# Fitting an antibody Fv to a DUF2635 domain-containing protein

This site on a gammaproteobacterial DUF2635 domain-containing protein poses a mixed chemical problem. A loop rich in leucine and proline lies beside charged side chains, so a binder must cover nonpolar surface without stranding polar groups away from water. All structures and outcomes here are computed, not measured.

Target: MAEVFVKPAPGRFVRDPLTLAPLAAEGERKPRSSYWLKRLRDGDVIETDVKPKAPRARTGKETD

Starting Fv: VH: QVQLVQSGAEVKKPGSSVKVSCKASGGSFSKLPTSWVRQAPGQGLEYLGYILPAADLINYNEKFKGRVTITADKSTSTAYMELSSLRSEDTAVYYCARQRTGDLVPGNAFAVWGQGTMVTVSS VL: DVVMTQSPLSLPVTLGQPASISCRSSQSLQPSNGYTYLNWFQQRPGQSPRRLIYKVSSRASGVPDRFSGSGSGTDFTLKISRVEAEDVGVYYCMQMRYYPPTFGQGTKLEIK

Predicted starting complex, target first:
């Protein structure tokens, strides 16, 4: 199955069409759907090679 | 309040197709996604896909791609799910689900479920 | 697809006692934006699923405060502080961080 790793282009705000969640600034794994391909084509998101990290080792962020 | 009313139970033969409807009341039909989920007897829940009519966006669970077709009619606020080439293992209750109207809070999908449509496939 | 694993699958509980259901995901559900889209549903016998909890810990409208959700990353818990007869049914967790949304196998809660 084709997937893309995308993040918001500078100055852009993008939501997932099912969850309505803002796309994470460092990028997220998304299906290669017409929605995400259009966001790439229109410059709303950029494709990235960097996968989002697994939960970090214990830090204060994990308790937020 | 959003209410989802689905079409009635169906009995089908293997190899045929079924089309289930889900009528939404309460507005904002086209601007929010409508999802489809099924549940075989005595089994868990399985996601089929969604449609977002305002964006002309349909996304399927890859497991069902090629057999499932999801559509919508904005004028009647009705979503449809059609499953083709039916097999006995497609016997299930089929549900539609949506978030509440006017609620853009992330993660609030599946807040409202239809009553379910029993589809029985028997030879 | 992200696999959601519930434990236990069968949960007999004495009326008035607490109950706890675990849900584990095969991949972290923690996005850096702070939103974790882990949901809990209740399905009473013969009924449609009913949303109990969304975003890990937010109770849906009309859900009693004896239901609570917690967890992060890959490990999540639904708790019922005092089980009532009306709580009989099957409980499902579901993730929607990754497409497609996927459900746990279900936990059948029964009064013993």
């Amino acid at each position: 199955m084709a997937e893309v790793f995308v993040k918001p282009a500078p100055g852009r705000f993008v939501r997932d069409p099912l969850t309505l969640a803002p796309l994470a600034a460092e990028g997220e794994r998304k299906p290669r759907s017409s929605y995400w391909l259009k966001r790439l084509r229109d410059g709303d998101v950029i494709e990235t090679d960097v996968k989002p990290k697994a939960p970090r080792a214990r830090t204060g962020k994990e308790t937020d | 309040q959003v209410q989802l009313v689905q079409s009635g139970a169906e009995v089908k033969k293997p190899g045929s197709s079924v089309k289930v409807s889900c009528k939404a009341s309460g507005g904002s039909f086209s601007k929010l996604p409508t999802s489809w989920v099924r549940q075989a007897p005595g089994q868990g829940l399985e996601y089929l896909g969604y449609i977002l009519p305002a964006a002309d966006l349909i996304n399927y669970n890859e497991k069902f791609k090629g057999r499932v077709t999801i559509t919508a009619d904005k004028s009647t606020s009705t979503a449809y799910m059609e499953l083709s080439s039916l097999r006995s293992e497609d016997t299930a209750v089929y549900y539609c689900a949506r978030q509440r109207t006017g609620d853009l809070v992330p993660g609030n999908a599946f807040a409202v479920w239809g009553q379910g449509t029993m589809v029985t496939v028997s030879s | 697809d992200v696999v959601m694993t519930q434990s236990p699958l069968s949960l007999p509980v004495t009326l008035g006692q607490p109950a706890s259901i675990s849900c584990r995901s095969s991949q972290s559900l923690q996005p850096s934006n702070g939103y974790t889209y882990l949901n809990w549903f209740q399905q009473r016998p013969g009924q449609s699923p009913r949303r109990l909890i969304y975003k890990v810990s937010s109770r849906a409208s009309g859900v009693p405060d004896r239901f609570s959700g917690s967890g992060s990353g890959t490990d999540f818990t639904l708790k019922i502080s005092r089980v009532e007869a009306e709580d009989v049914g099957v409980y499902y967790c579901m993730q929607m961080r990754y497409y497609p949304p996927t459900f746990g196998q279900g936990t059948k809660l029964e009064i013993k």

Binder residues carry HC or LC for heavy or light chain, and unprefixed residues are the target's. Numbering is sequential along each chain. Each variant is built on, and compared with, the incumbent, the best design so far.

## HC L57->G + HC V105->G + LC P31->N

HC L57 in CDR-H2 rests against P17 and Y35, while HC V105 in CDR-H3 and LC P31 in CDR-L1 make no lasting contact. The prediction marks this set as strongly affinity-enhancing, and it becomes the incumbent.

LC N31 hydrogen-bonds to E28, and both glycines only graze the target. HC L52 and HC A55 take over P17 and Y35, HC P33 replaces HC P106 against L20, and HC G107 loses its backbone hydrogen bond to T19. The new polar contact may help, but no substitution can be credited alone.

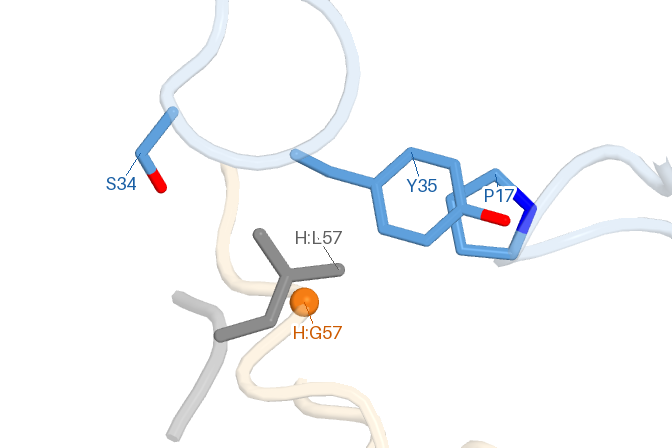
HC L57->G, with the old side chain gray, the new residue orange, and target P17, S34 and Y35 blue. In every panel, a dashed line is a polar contact in that particular model; the text goes by what most predictions agree on, which may be fewer bonds.

## HC Y50->K

HC Y50 in CDR-H2 lies against P17 and L18. Following the change to lysine, the complex shows severely impaired predicted binding. The binder cannot be placed reliably, so its contacts are unknown. A charged amine probably suits this nonpolar patch much less than a ring does.

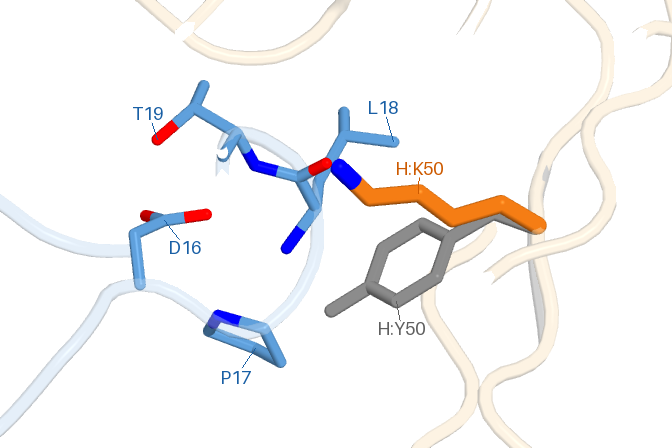
HC Y50->K laid onto the incumbent's pose, with target D16, P17, L18 and T19.

## LC Y98->M

LC Y98 in CDR-L3 only brushes R29. With methionine here, binding is computed to be much weaker. The new side chain does settle against R29, while LC Y35 loses P22. These changes do not readily explain so large a penalty.

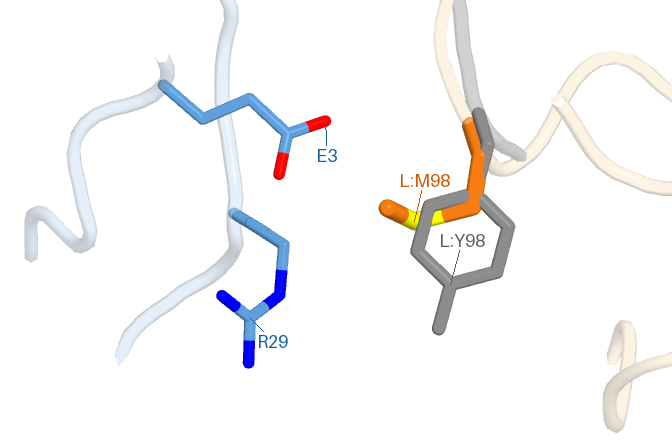
LC Y98->M with target E3 and R29.

## LC N33->Y

LC N33 in CDR-L1 hydrogen-bonds to the P22 backbone and touches A24. Tyrosine is predicted to be highly detrimental to binding. It contacts P22 and A24 and bonds to the L23 backbone, but the binder shifts and the bond from LC N31 to E28 disappears. Accommodating the ring seems to disturb the loop's polar contacts.

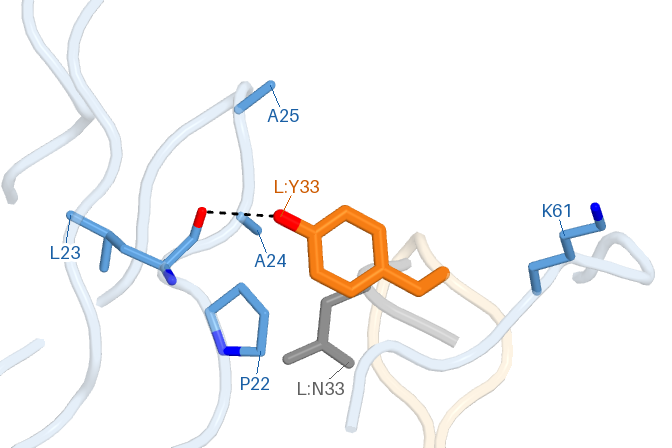
LC N33->Y, with the old binder laid onto the new pose, near target P22, L23, A24, A25 and K61.

## HC G107->R

HC G107 in CDR-H3 has no persistent contact in the incumbent. Modelled binding with arginine is far worse. The arginine finds no steady partner, and the pose moves: LC S32 gains a hydrogen bond to the G27 backbone, while LC M96 loses L18. An unpaired charge and poorer coverage of L18 may both contribute.

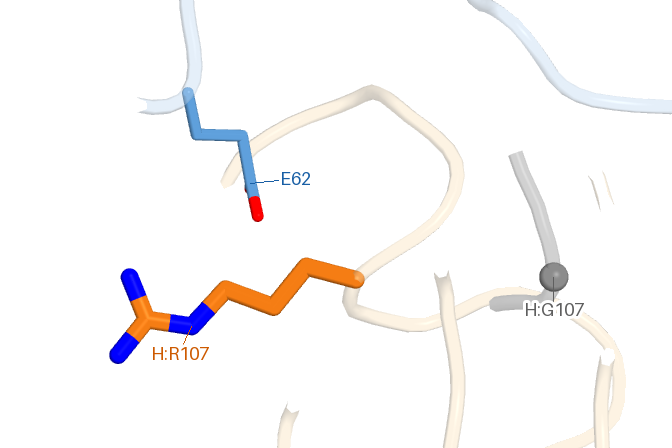
HC G107->R, with the old binder laid onto the new pose, near target E62.

## HC G57->F

Consider phenylalanine in place of HC G57, which just grazes Y35. Predicted affinity is raised, and this variant becomes the incumbent.

The ring lies against the helical residues S34, Y35 and K38. That broad contact apparently outweighs what is lost: HC P33 leaves L20, HC L52 leaves P17, and HC A55 leaves Y35.

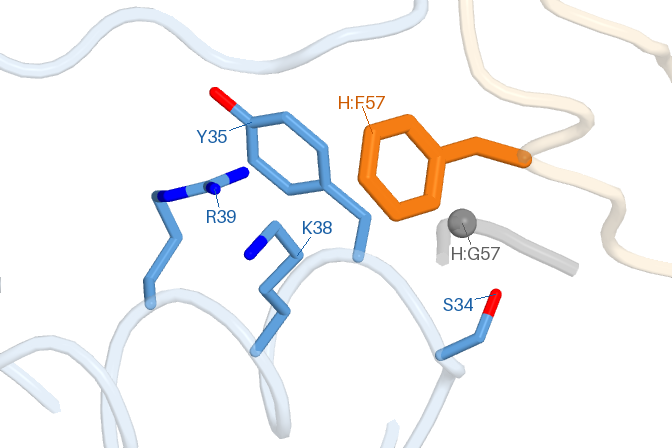
HC G57->F with target S34, Y35, K38 and R39.

## LC M96->R

LC M96 in CDR-L3 sits against L18 and T19. The prediction classes arginine as strongly affinity-reducing, and no dependable pose emerges. Burying a guanidinium group beside L18 would plausibly carry a desolvation cost that methionine avoids.

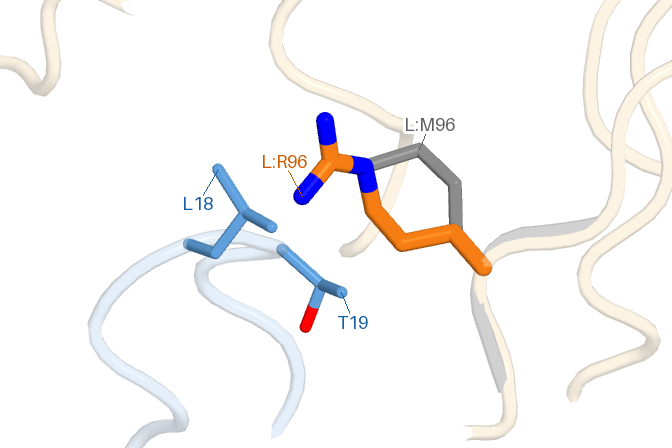
LC M96->R laid onto the incumbent's pose, with target L18 and T19.

## HC F57->L

HC F57 covers S34, Y35 and K38. Following a return to leucine, the modelled complex shows greatly impaired binding. Leucine touches P17 and Y35 in a shifted pose, where HC Y50 loses P17, HC N59 loses S33 and HC P106 loses A21. Hydrophobicity alone seems insufficient, and a flat ring probably fits the helix better.

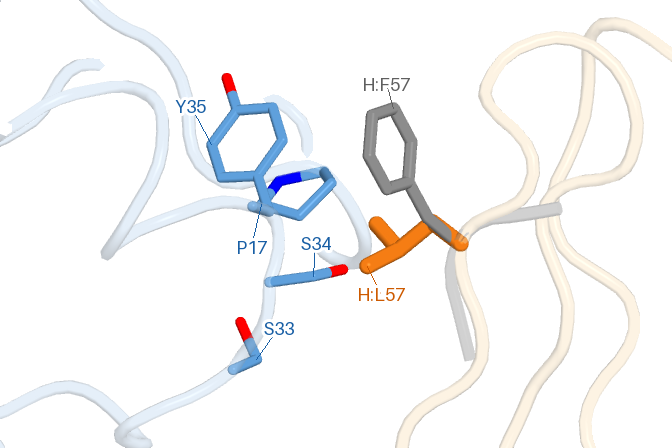
HC F57->L, with the old binder laid onto the new pose, near target P17, S33, S34 and Y35.

## LC P101->W

LC P101 in CDR-L3 nestles against L18. For tryptophan, the computation gives much weaker binding. There is no trustworthy pose to inspect, but the indole is probably too large for the space around L18.

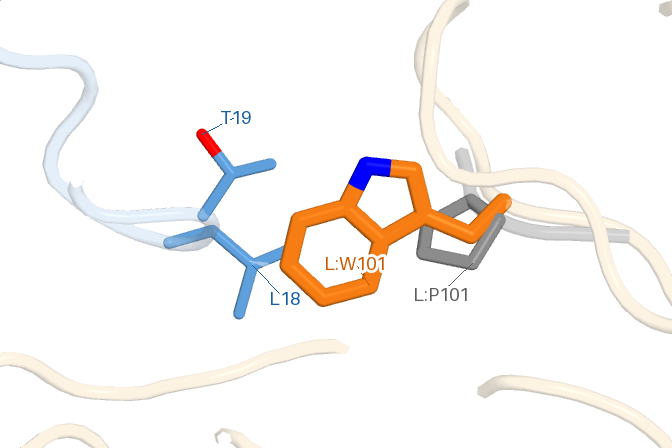
LC P101->W laid onto the incumbent's pose, with target L18 and T19.

## HC G107->L

HC G107 now makes glancing contact with T19. Leucine is predicted to be beneficial for binding and is carried forward.

Its side chain rests on T19, and the backbone-to-backbone hydrogen bond with that residue returns. Unlike arginine, leucine may settle against the threonine in a way that holds the two main chains in register.

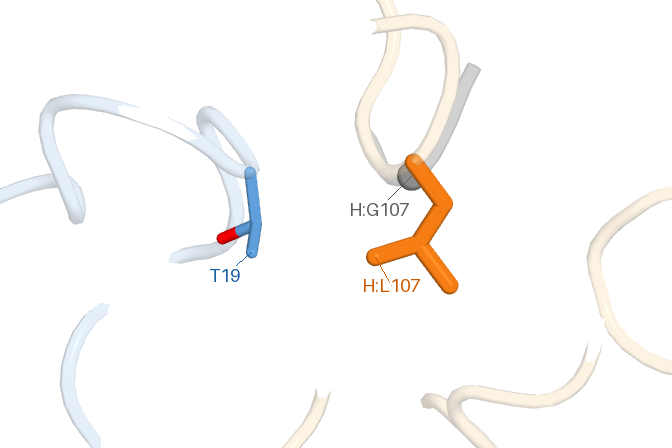
HC G107->L with target T19.

## HC I58->L

HC I58 in CDR-H2 skims S33 and S34. Expected binding with leucine is about on par with that of the incumbent, which is retained. The same faint contacts persist, suggesting that the target hardly senses this change in branching.

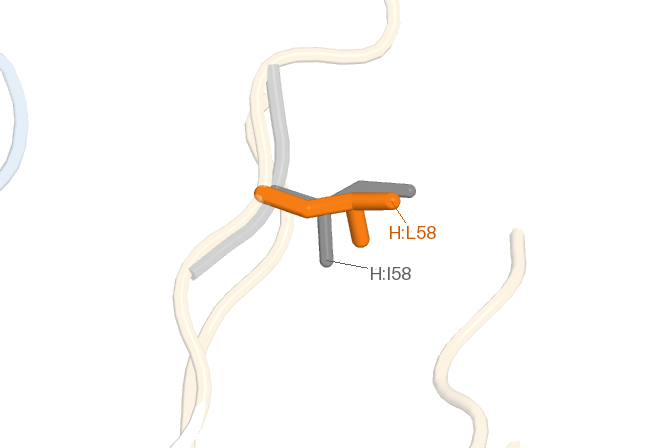
HC I58->L, with no target residue close enough to draw.

## HC A109->Q + LC N31->P + LC Y37->L

Consider these substitutions together. Beforehand, HC A109 in CDR-H3 brushes L18, LC N31 bonds to E28, and LC Y37 in CDR-L1 covers T19 and A21. Predicted affinity is sharply lowered.

HC Q109 contacts L18 and T19 and hydrogen-bonds to the L18 backbone, but LC P31 loses E28 and LC L37 scarcely reaches T19. As the pose shifts, LC N33 gains A24, HC N59 loses S33 and HC L107 loses its packing against T19. The losses presumably dominate, though each substitution's share is unresolved.

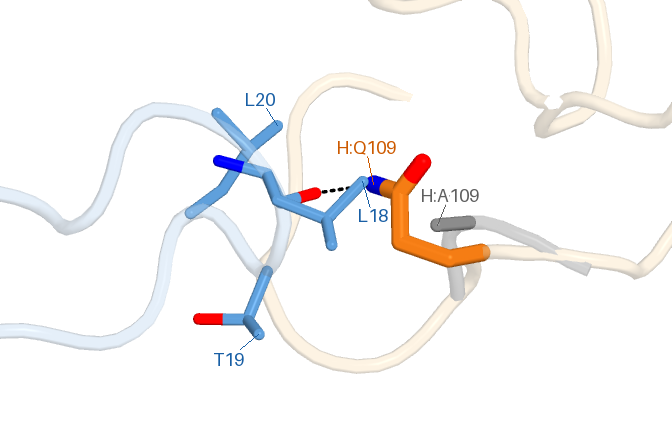
HC A109->Q, with the old binder laid onto the new pose, near target L18, T19 and L20.

## HC Y50->M

In this incumbent, HC Y50 leans on L18. The prediction marks methionine as affinity-reducing. It keeps L18, but HC F57 trades S34 and K38 for P17, and HC N59 loses S33, while HC L52 and HC A55 regain P17 and Y35. Methionine costs less than lysine did, perhaps because it is nonpolar, yet the ring may help position CDR-H2.

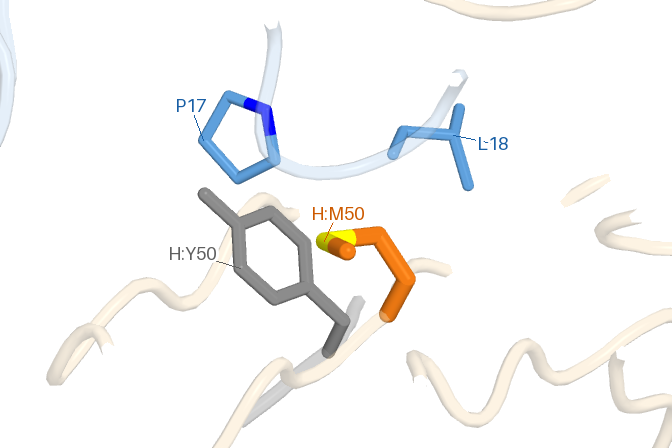
HC Y50->M with target P17 and L18.

## HC Y50->R + HC L104->D + HC P106->N

HC Y50 contacts L18, while in CDR-H3, HC L104 grazes R15 and L20 and HC P106 covers L20 and A21. Following these substitutions, the complex shows severely impaired predicted binding, and its arrangement is uncertain. Polar groups facing a nonpolar loop are a likely cause, although none is tested alone.

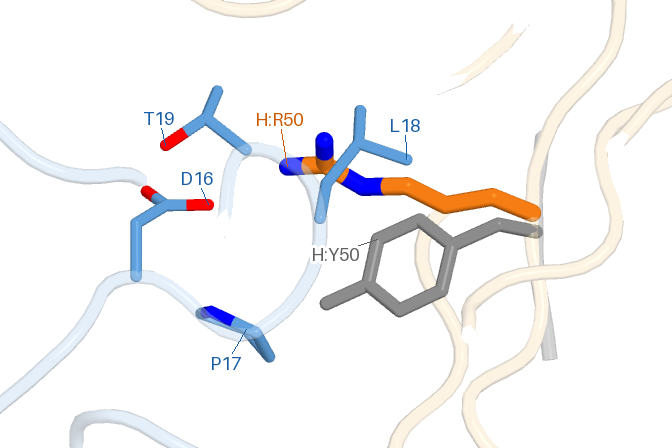
HC Y50->R laid onto the incumbent's pose, with target D16, P17, L18 and T19.

## HC P106->V + LC S32->V + LC Y99->S

HC P106 meets L20 and A21, LC S32 in CDR-L1 hydrogen-bonds to E26, and LC Y99 in CDR-L3 spans target L18 and P31. Computed binding for this variant is much weaker.

HC V106 keeps only A21, LC V32 touches E26 without the hydrogen bond, and LC S99 keeps only target P31. LC P101 also loses L18. Uncovering that leucine may matter, but the effects cannot be separated.

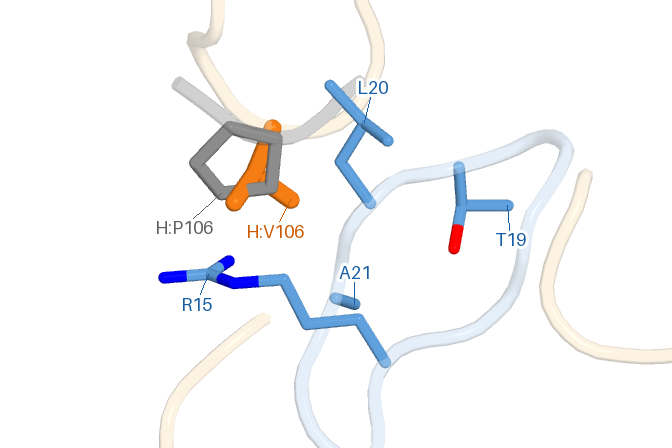
HC P106->V with target R15, T19, L20 and A21.

## HC L57->F + HC V105->G + HC G107->L + LC P31->N

These net substitutions give the best design of the series, which has a confidently modelled interface and is predicted to bind far better than the starting Fv.

Final Fv: VH: QVQLVQSGAEVKKPGSSVKVSCKASGGSFSKLPTSWVRQAPGQGLEYLGYILPAADFINYNEKFKGRVTITADKSTSTAYMELSSLRSEDTAVYYCARQRTGDLGPLNAFAVWGQGTMVTVSS VL: DVVMTQSPLSLPVTLGQPASISCRSSQSLQNSNGYTYLNWFQQRPGQSPRRLIYKVSSRASGVPDRFSGSGSGTDFTLKISRVEAEDVGVYYCMQMRYYPPTFGQGTKLEIK

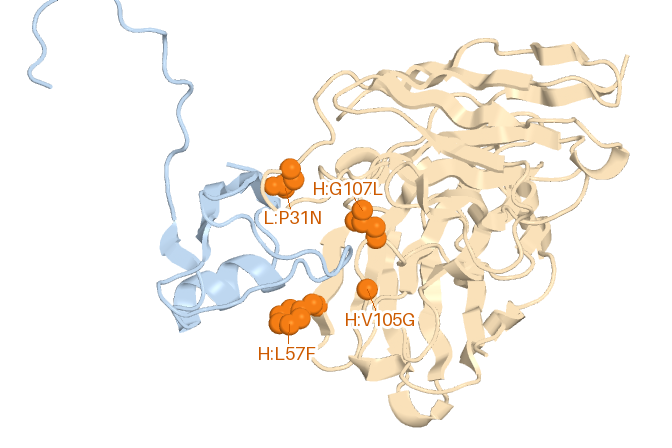
The final complex, with the target pale blue, the binder pale orange and the side chains that differ from the start as orange spheres.

The predictions favor an uncharged enclosure for L18, formed by HC P33, HC Y50, LC M96, LC Y99 and a compact LC P101. Beside it, they prefer an aromatic ring at HC 57 against the helix, and leucine at HC 107 with a backbone hydrogen bond to T19. HC P106, LC Y35 and LC Y37 extend the cover along the loop, while small polar side chains at LC 31, LC 32 and LC 33 bond to E28, E26 and the P22 backbone, respectively.

They also favor keeping LC Y98, despite its slight contact. They disfavor positive charge at HC 50, HC 107 and LC 96, and bulky rings at LC 33 and LC 101.